# Fitting a minibinder to a helical face of dephospho-CoA kinase

The target is a sequence from a Prevotellaceae dephospho-CoA kinase, possibly a single domain of it: MSYSQTAQLELMNAAANVTSQADLDALRLTLSLFFADLAQRAIDRMWDEGTFNQAKLDELRGQHLRTPYRTI

The starting design is an 89-residue minibinder: MLEEMQQIVEFNKQNIKELRYLSKNPKLRQQAYKILKKMLKGLEMLLLIAKNMEVEEEDKEVLKSIIKAFEAQIKEVKEMIKEIEEAEQ

Here is the predicted structure of the unmutated complex.
């Protein structure tokens, strides 16, 4: 079973406890923050990998390149 | 990485929809604002990453689509932030 399938099941089970508009809106805020944080963790990883690769290419070439340089 | 960026595009679509709803409630507006500011910073980082990304020829159209989506989301998030800041003055 995928992580996504497990998460869907757990969220459906937890949602049974949401019985008011105030609780629903609190859940919406919590989920919005969770996914913003989840996205930011992925962004930080991509940033580190991209910055490291660009900096390494610049160091190797001895130039100030903005575009990654790759040879296939 | 393109798959992760597409996933983030989808997360952002849903989050923007929810935050637009939540930001209309004065009691929740400041919490929505803080999340929007976080998302804007992340989107600007994503746009920079995507614009400097090297991809195979067959992936260039997907990357263009992702950049376009990030640009649209940046615009929408900035509009929402501005609306909240004007309402809170």

The site is a helical stretch of the target, from D25 to E49. One end is largely polar, with D25, R28 and S32 around L29. The middle offers F35, L38 and A39, and the far end presents I43, M46 and W47 beside R45. The binder meets this face mainly with helices 1 and 2.

All structures and effects on binding here come from a prediction model, not from laboratory measurement. Substitutions always refer to the binder, and each mutant is built on the running best, replacing it only if predicted to bind better.

## Around the target's R28, S32 and A36

E18Q/A32F is predicted to bind far worse than the starting design, with no reliable pose. On helix 1, E18 forms a salt bridge with the target's R28, which neutral glutamine cannot reproduce. On helix 2, the binder's A32 only grazes the target's L29, and phenylalanine adds considerable bulk. Either change could be responsible.

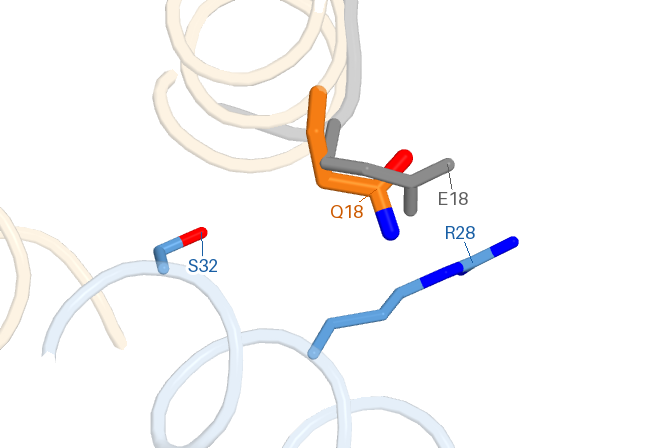
E18Q near the target's R28 and S32, with the old side chain in gray, the new one in orange and target residues in blue. Here and below, any dashes link polar atoms that lie close in one sampled model; the discussion ignores those that don't recur across predictions.

With K38H/L46Y, predicted binding is much weaker, and the complex is again uncertain. Both positions are on helix 2, where K38 pairs with the target's D37 and lies against its A36, while L46 rests on its I43. Histidine is shorter than lysine and mostly neutral, and tyrosine may be too large or polar for the leucine's place.

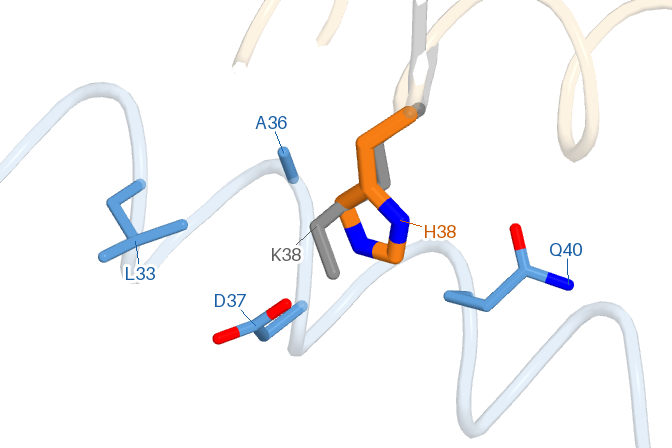
K38H, laid onto the earlier design's pose, with the target's L33, A36, D37 and Q40.

N15I/I35F underperforms badly in silico, leaving no trustworthy placement. The binder's N15 hydrogen-bonds to the backbone of the target's S32, something an isoleucine side chain cannot do. Its I35 nestles among the target's L29, S32 and L33, where a rigid ring may fit poorly.

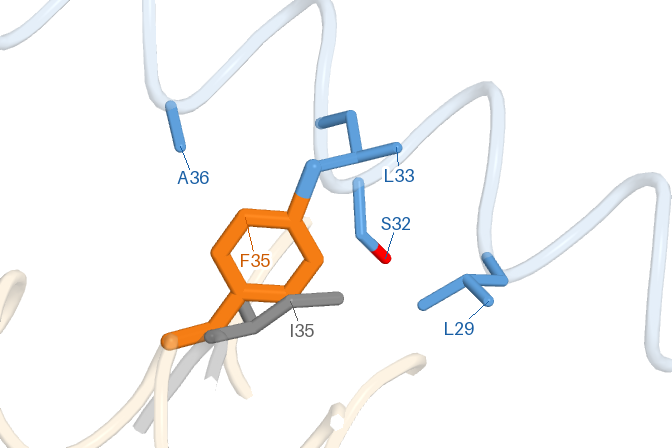
I35F beside the target's L29, S32, L33 and A36.

## Near the target's I43 and W47

For L28W/I49Y, the predicted effect is strongly negative. Tryptophan in the binder's loop extends the leucine's contact with the target's D25 to A26 and L29. On helix 2, tyrosine keeps I49's contact with the target's M46 but loses W47. Touching more of the target at one end does not guarantee a better design.

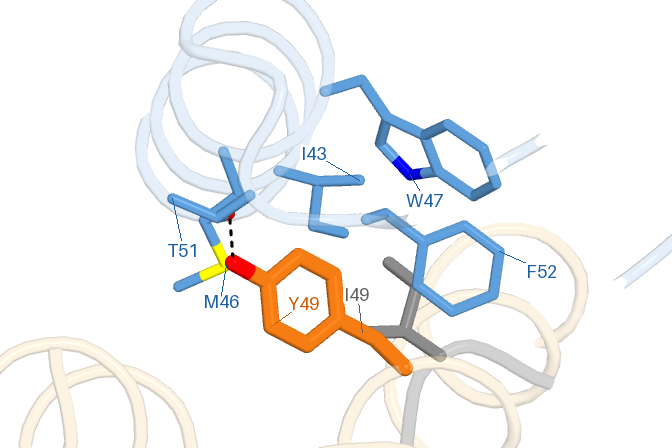
I49Y with the target's I43, M46, W47, T51 and F52.

M45Y/E54D is predicted to bind worse. The binder's M45 spans the target's I43 and W47, whereas tyrosine reaches only I43. Loop position 54 has no consistent target contact with either acid, so the loss of methionine's flexible fit against W47 is the likelier cause.

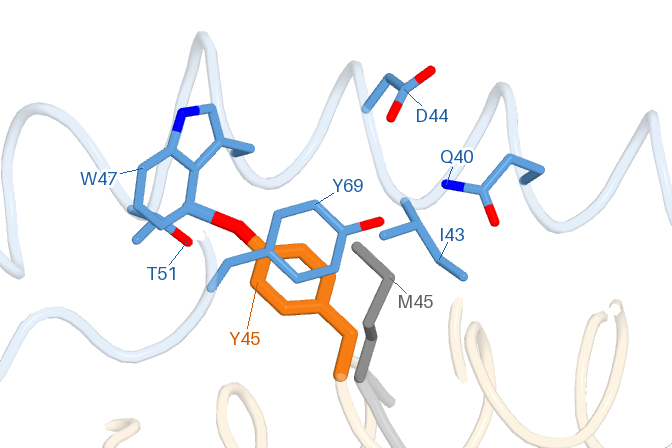
M45Y among the target's Q40, I43, D44, W47, T51 and Y69.

## Along the hydrophobic stripe

F11G/I74A outperforms the starting design in silico and becomes the running best. Glycine gives up F11's packing against the target's F35 and L38, and the binder's I8 loses the target's A39. Position 74, on helix 3, has no lasting target contact before or after. The contacts do not explain this gain.

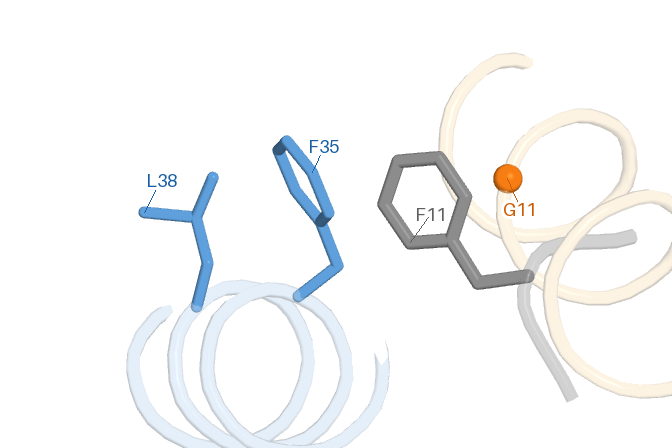
F11G opposite the target's F35 and L38.

Predicted binding is far weaker for L19V/L46Q, which yields no dependable complex. The binder's L19 lies against the target's S32, and valine has a shorter reach. Glutamine puts a polar amide where L46 meets the target's I43, plausibly a poor match for that oily surface.

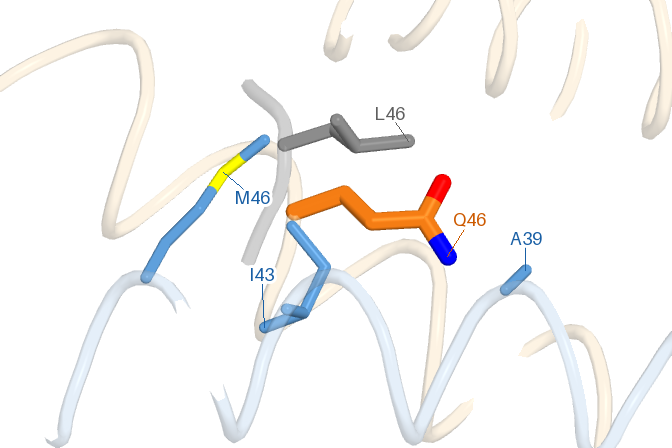
L46Q facing the target's A39, I43 and M46.

L22F/L46K also underperforms severely in silico, and its binding mode is unresolved. The binder's L22 fits among the target's D25, R28 and L29, where phenylalanine may crowd its neighbours. Lysine brings a charge to the contact with the target's I43, and burying an unpaired charge is usually costly.

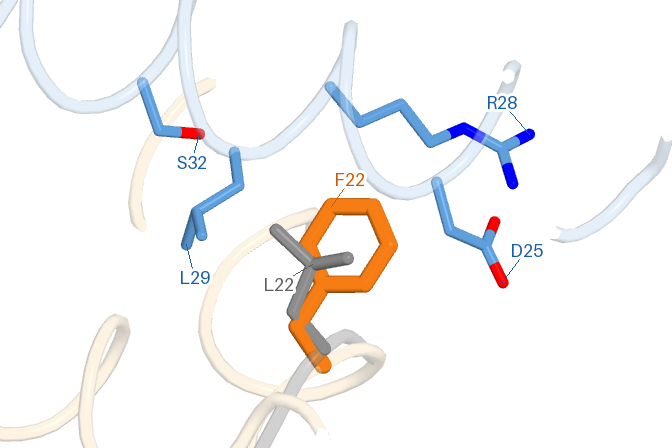
L22F, laid onto the earlier design's pose, with the target's D25, R28, L29 and S32.

The predicted effect of Q31W/L48F is sharply negative, with no convincing pose. Both substitutions put aromatic rings on helix 2, where Q31 touches the target's L29 and L48 starts out against its W47. Crowding is possible, but the two effects cannot be separated.

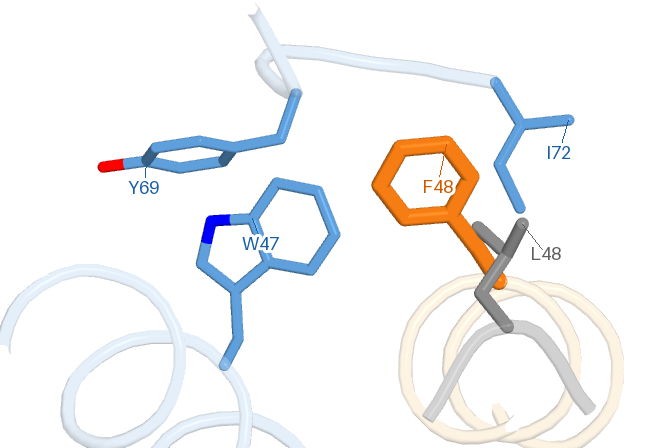
L48F near the target's W47, Y69 and I72.

## The patch from R28 to L38 on the target

N15W/I35V leaves predicted binding about unchanged, so it is not kept. Tryptophan gives up N15's hydrogen bonds to the target's S32 but spreads across R28, L31, S32 and F35. The smaller valine holds the target's S32 and L33 while losing L29. The binder's N12 and K38 also gain packing, on the target's F35 and A36 respectively. Gains and losses may roughly cancel.

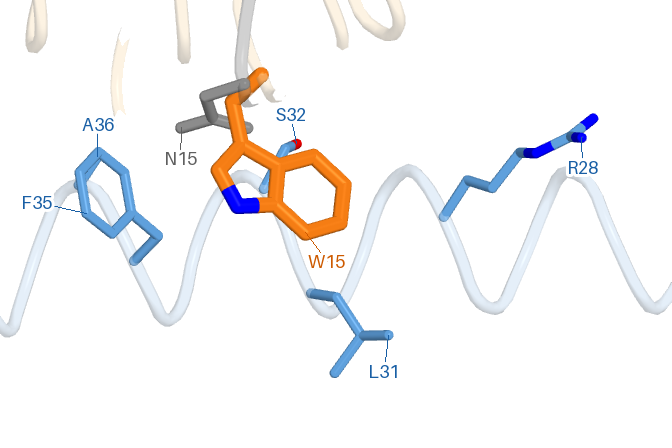
N15W against the target's R28, L31, S32, F35 and A36.

E18L/L19N is predicted to bind better and takes over as the running best. Leucine at 18 trades the salt bridge for packing on the target's R28, L31, S32 and F35, while asparagine at 19 turns a packing contact with S32 into a hydrogen bond. The binder's Q14 and N15 now reach the target's F35, and its I8 reaches A42, although its Y21 lets go of the target's Q21 and D25.

The pair seems to match the local chemistry, placing hydrocarbon against a hydrophobic patch and an amide beside a hydroxyl. Neither substitution is tested alone.

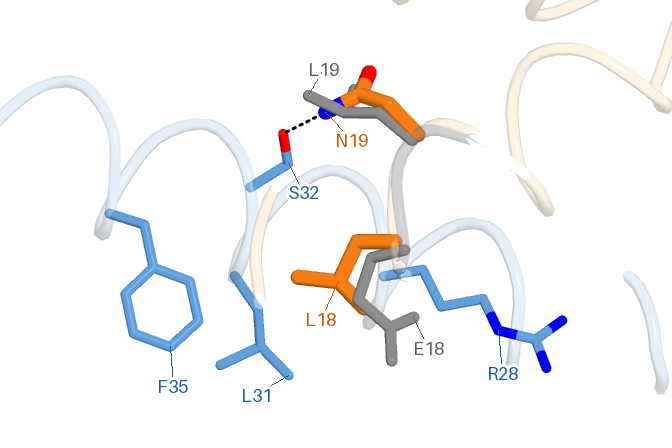
E18L and L19N with the target's R28, L31, S32 and F35, the old binder laid onto the new pose.

With G11F/L48E, predicted binding is stronger, making this mutant the running best. Glycine hardly reaches the target's F35, while the restored phenylalanine covers F35, L38 and A39. The binder's L48, by now only brushing the target's L57, becomes a glutamate with no stable contact. Along helix 1, I8 gains the target's I43, and Q7 hydrogen-bonds to the target's R45 as E4 loses its salt bridge there.

The ring's packing is an attractive explanation, but removing it was part of an earlier improvement. Its value may depend on the surrounding residues, or the partner substitutions may account for the gains.

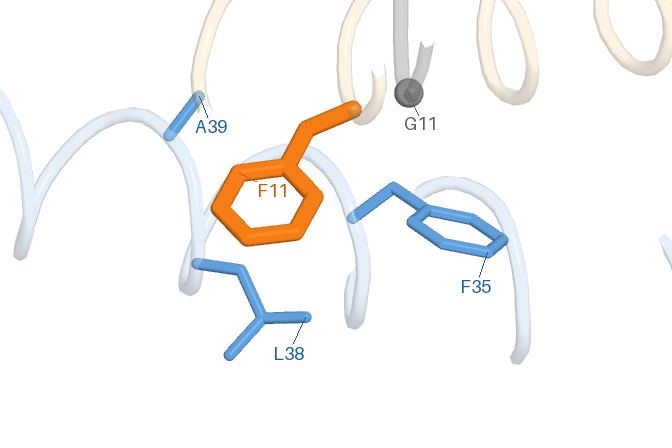
G11F over the target's F35, L38 and A39.

F11L/L46F underperforms the running best in silico. Leucine at 11 retains the target's F35 and L38 but misses A39, and the binder's I8 slips off the target's I43. Phenylalanine at 46 touches the target's I43 and M46, just as leucine does. Reduced coverage at 11 may be the cost, though the larger ring at 46 could also disturb the fit.

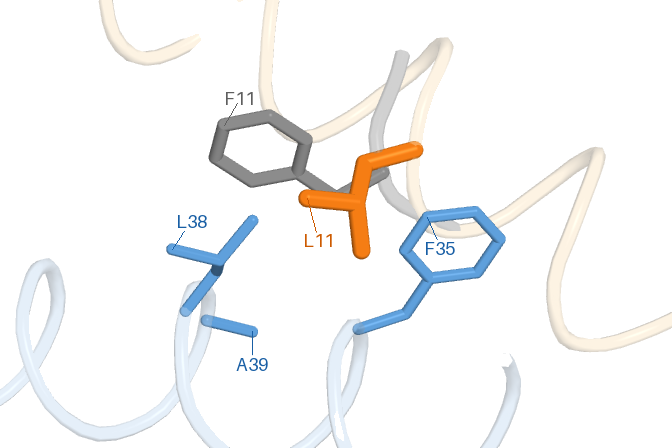
F11L with the target's F35, L38 and A39.

N15I/Y21L is predicted to bind worse. Isoleucine at 15 rests on the target's F35 and A36 but forfeits the hydrogen bonds to S32, while position 21 still contacts the target's R28. The binder's E4, L22 and I49 gain packing, and its I8 loses the target's I43. Perhaps isoleucine, unlike the broader tryptophan, covers too little surface to repay the lost bonds.

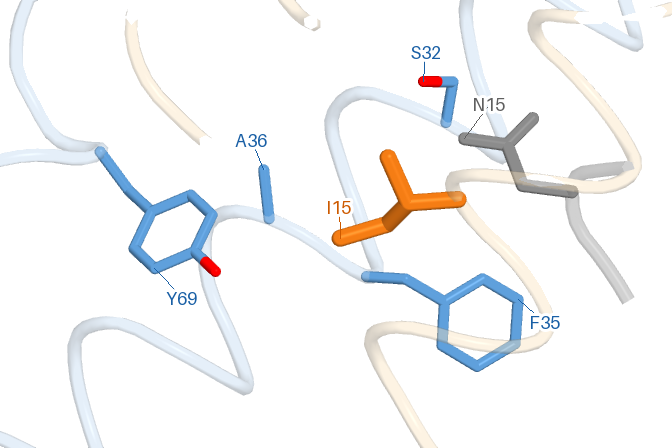
N15I beside the target's S32, F35, A36 and Y69.

## Helix 1 from end to end

For E4A/Q14R, the predicted effect is negative. The binder's E4 lies on the target's M46 but close to the like charge of E49. Alanine removes that repulsion along with most of the packing. Arginine at 14 keeps glutamine's contact with the target's F35, while the binder's Q7 loses its hydrogen bond to the target's R45. These losses may outweigh any electrostatic relief.

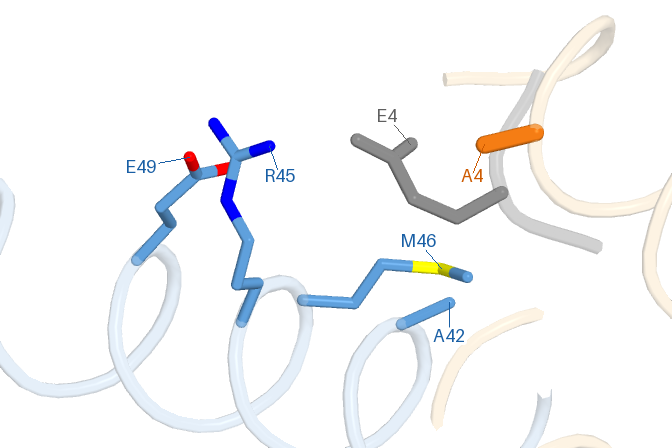
E4A near the target's A42, R45, M46 and E49.

Y21F/L22N is predicted to bind much worse. Phenylalanine preserves Y21's packing against the target's R28. Asparagine, however, only skims the target's D25, R28, L29 and S32, where leucine sits firmly on R28 and L29. That points to position 22 as the likelier source of the loss.

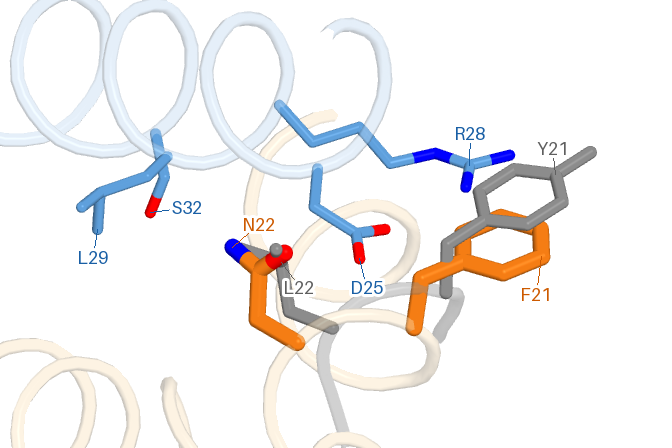
L22N and Y21F with the target's D25, R28, L29 and S32.

Predicted binding is far weaker with F11E/M45A. Glutamate at 11 sets a charge against the target's hydrophobic F35 and L38 and loses A39. Alanine at 45 scarcely reaches the target's I43 and W47. The binder's I8 loses the target's I43, and E4 displaces Q7 as the partner of the target's R45. That salt bridge and a new contact between the binder's K38 and the target's Q40 apparently cannot compensate.

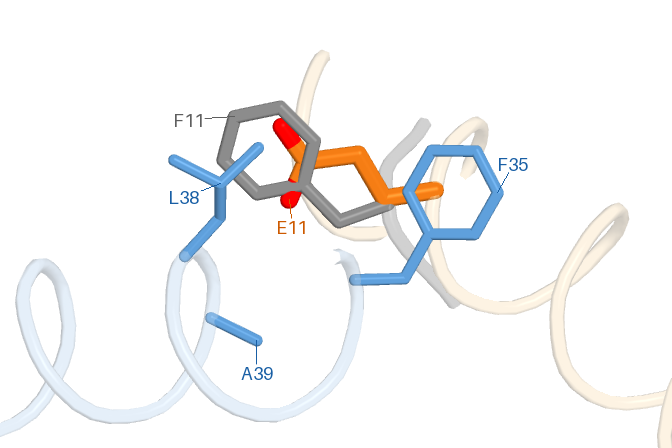
F11E against the target's F35, L38 and A39.

## The whole interface

The best design is the G11F/L48E mutant, which is predicted to bind far better than the start and has a confidently modelled interface. With position 11 back to phenylalanine, its net substitutions are E18L/L19N/L48E/I74A.

Its sequence is: MLEEMQQIVEFNKQNIKLNRYLSKNPKLRQQAYKILKKMLKGLEMLLEIAKNMEVEEEDKEVLKSIIKAFEAQAKEVKEMIKEIEEAEQ

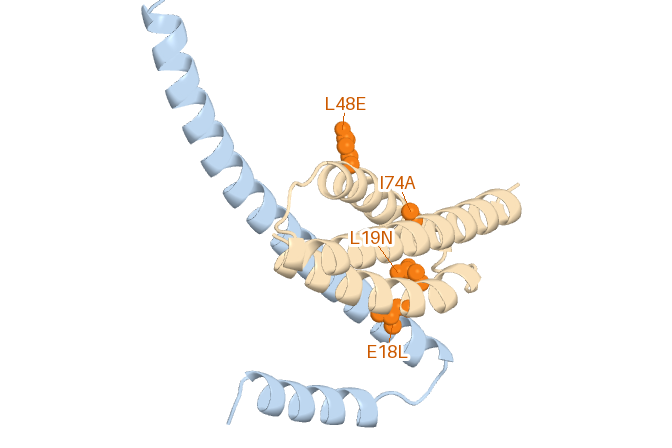
The final complex, with the target in pale blue, the binder in pale orange and side chains that differ from the start as orange spheres.

The predictions favor a hydrophobic stripe on the binder with well-placed polar residues. On helix 1, that means L22 on the target's R28 and L29, L18 reaching its L31 and F35, and I8 on its A42 and I43. In this setting they also favor F11 over the target's F35, L38 and A39. The binder's N15 and N19 supply amides for the target's S32, and its Q7 does so for R45. On helix 2, they favor aliphatic I35 against the target's L33, flexible M45 across its I43 and W47, and L46 on its I43 and M46.

Because the substitutions come in pairs, the warnings for individual positions are tentative. The predictions argue against new aromatic rings on the contact face of helix 2, polar or charged residues at binder positions 22 and 46, an acid at 11, isoleucine at 15, and trimming M45 to alanine.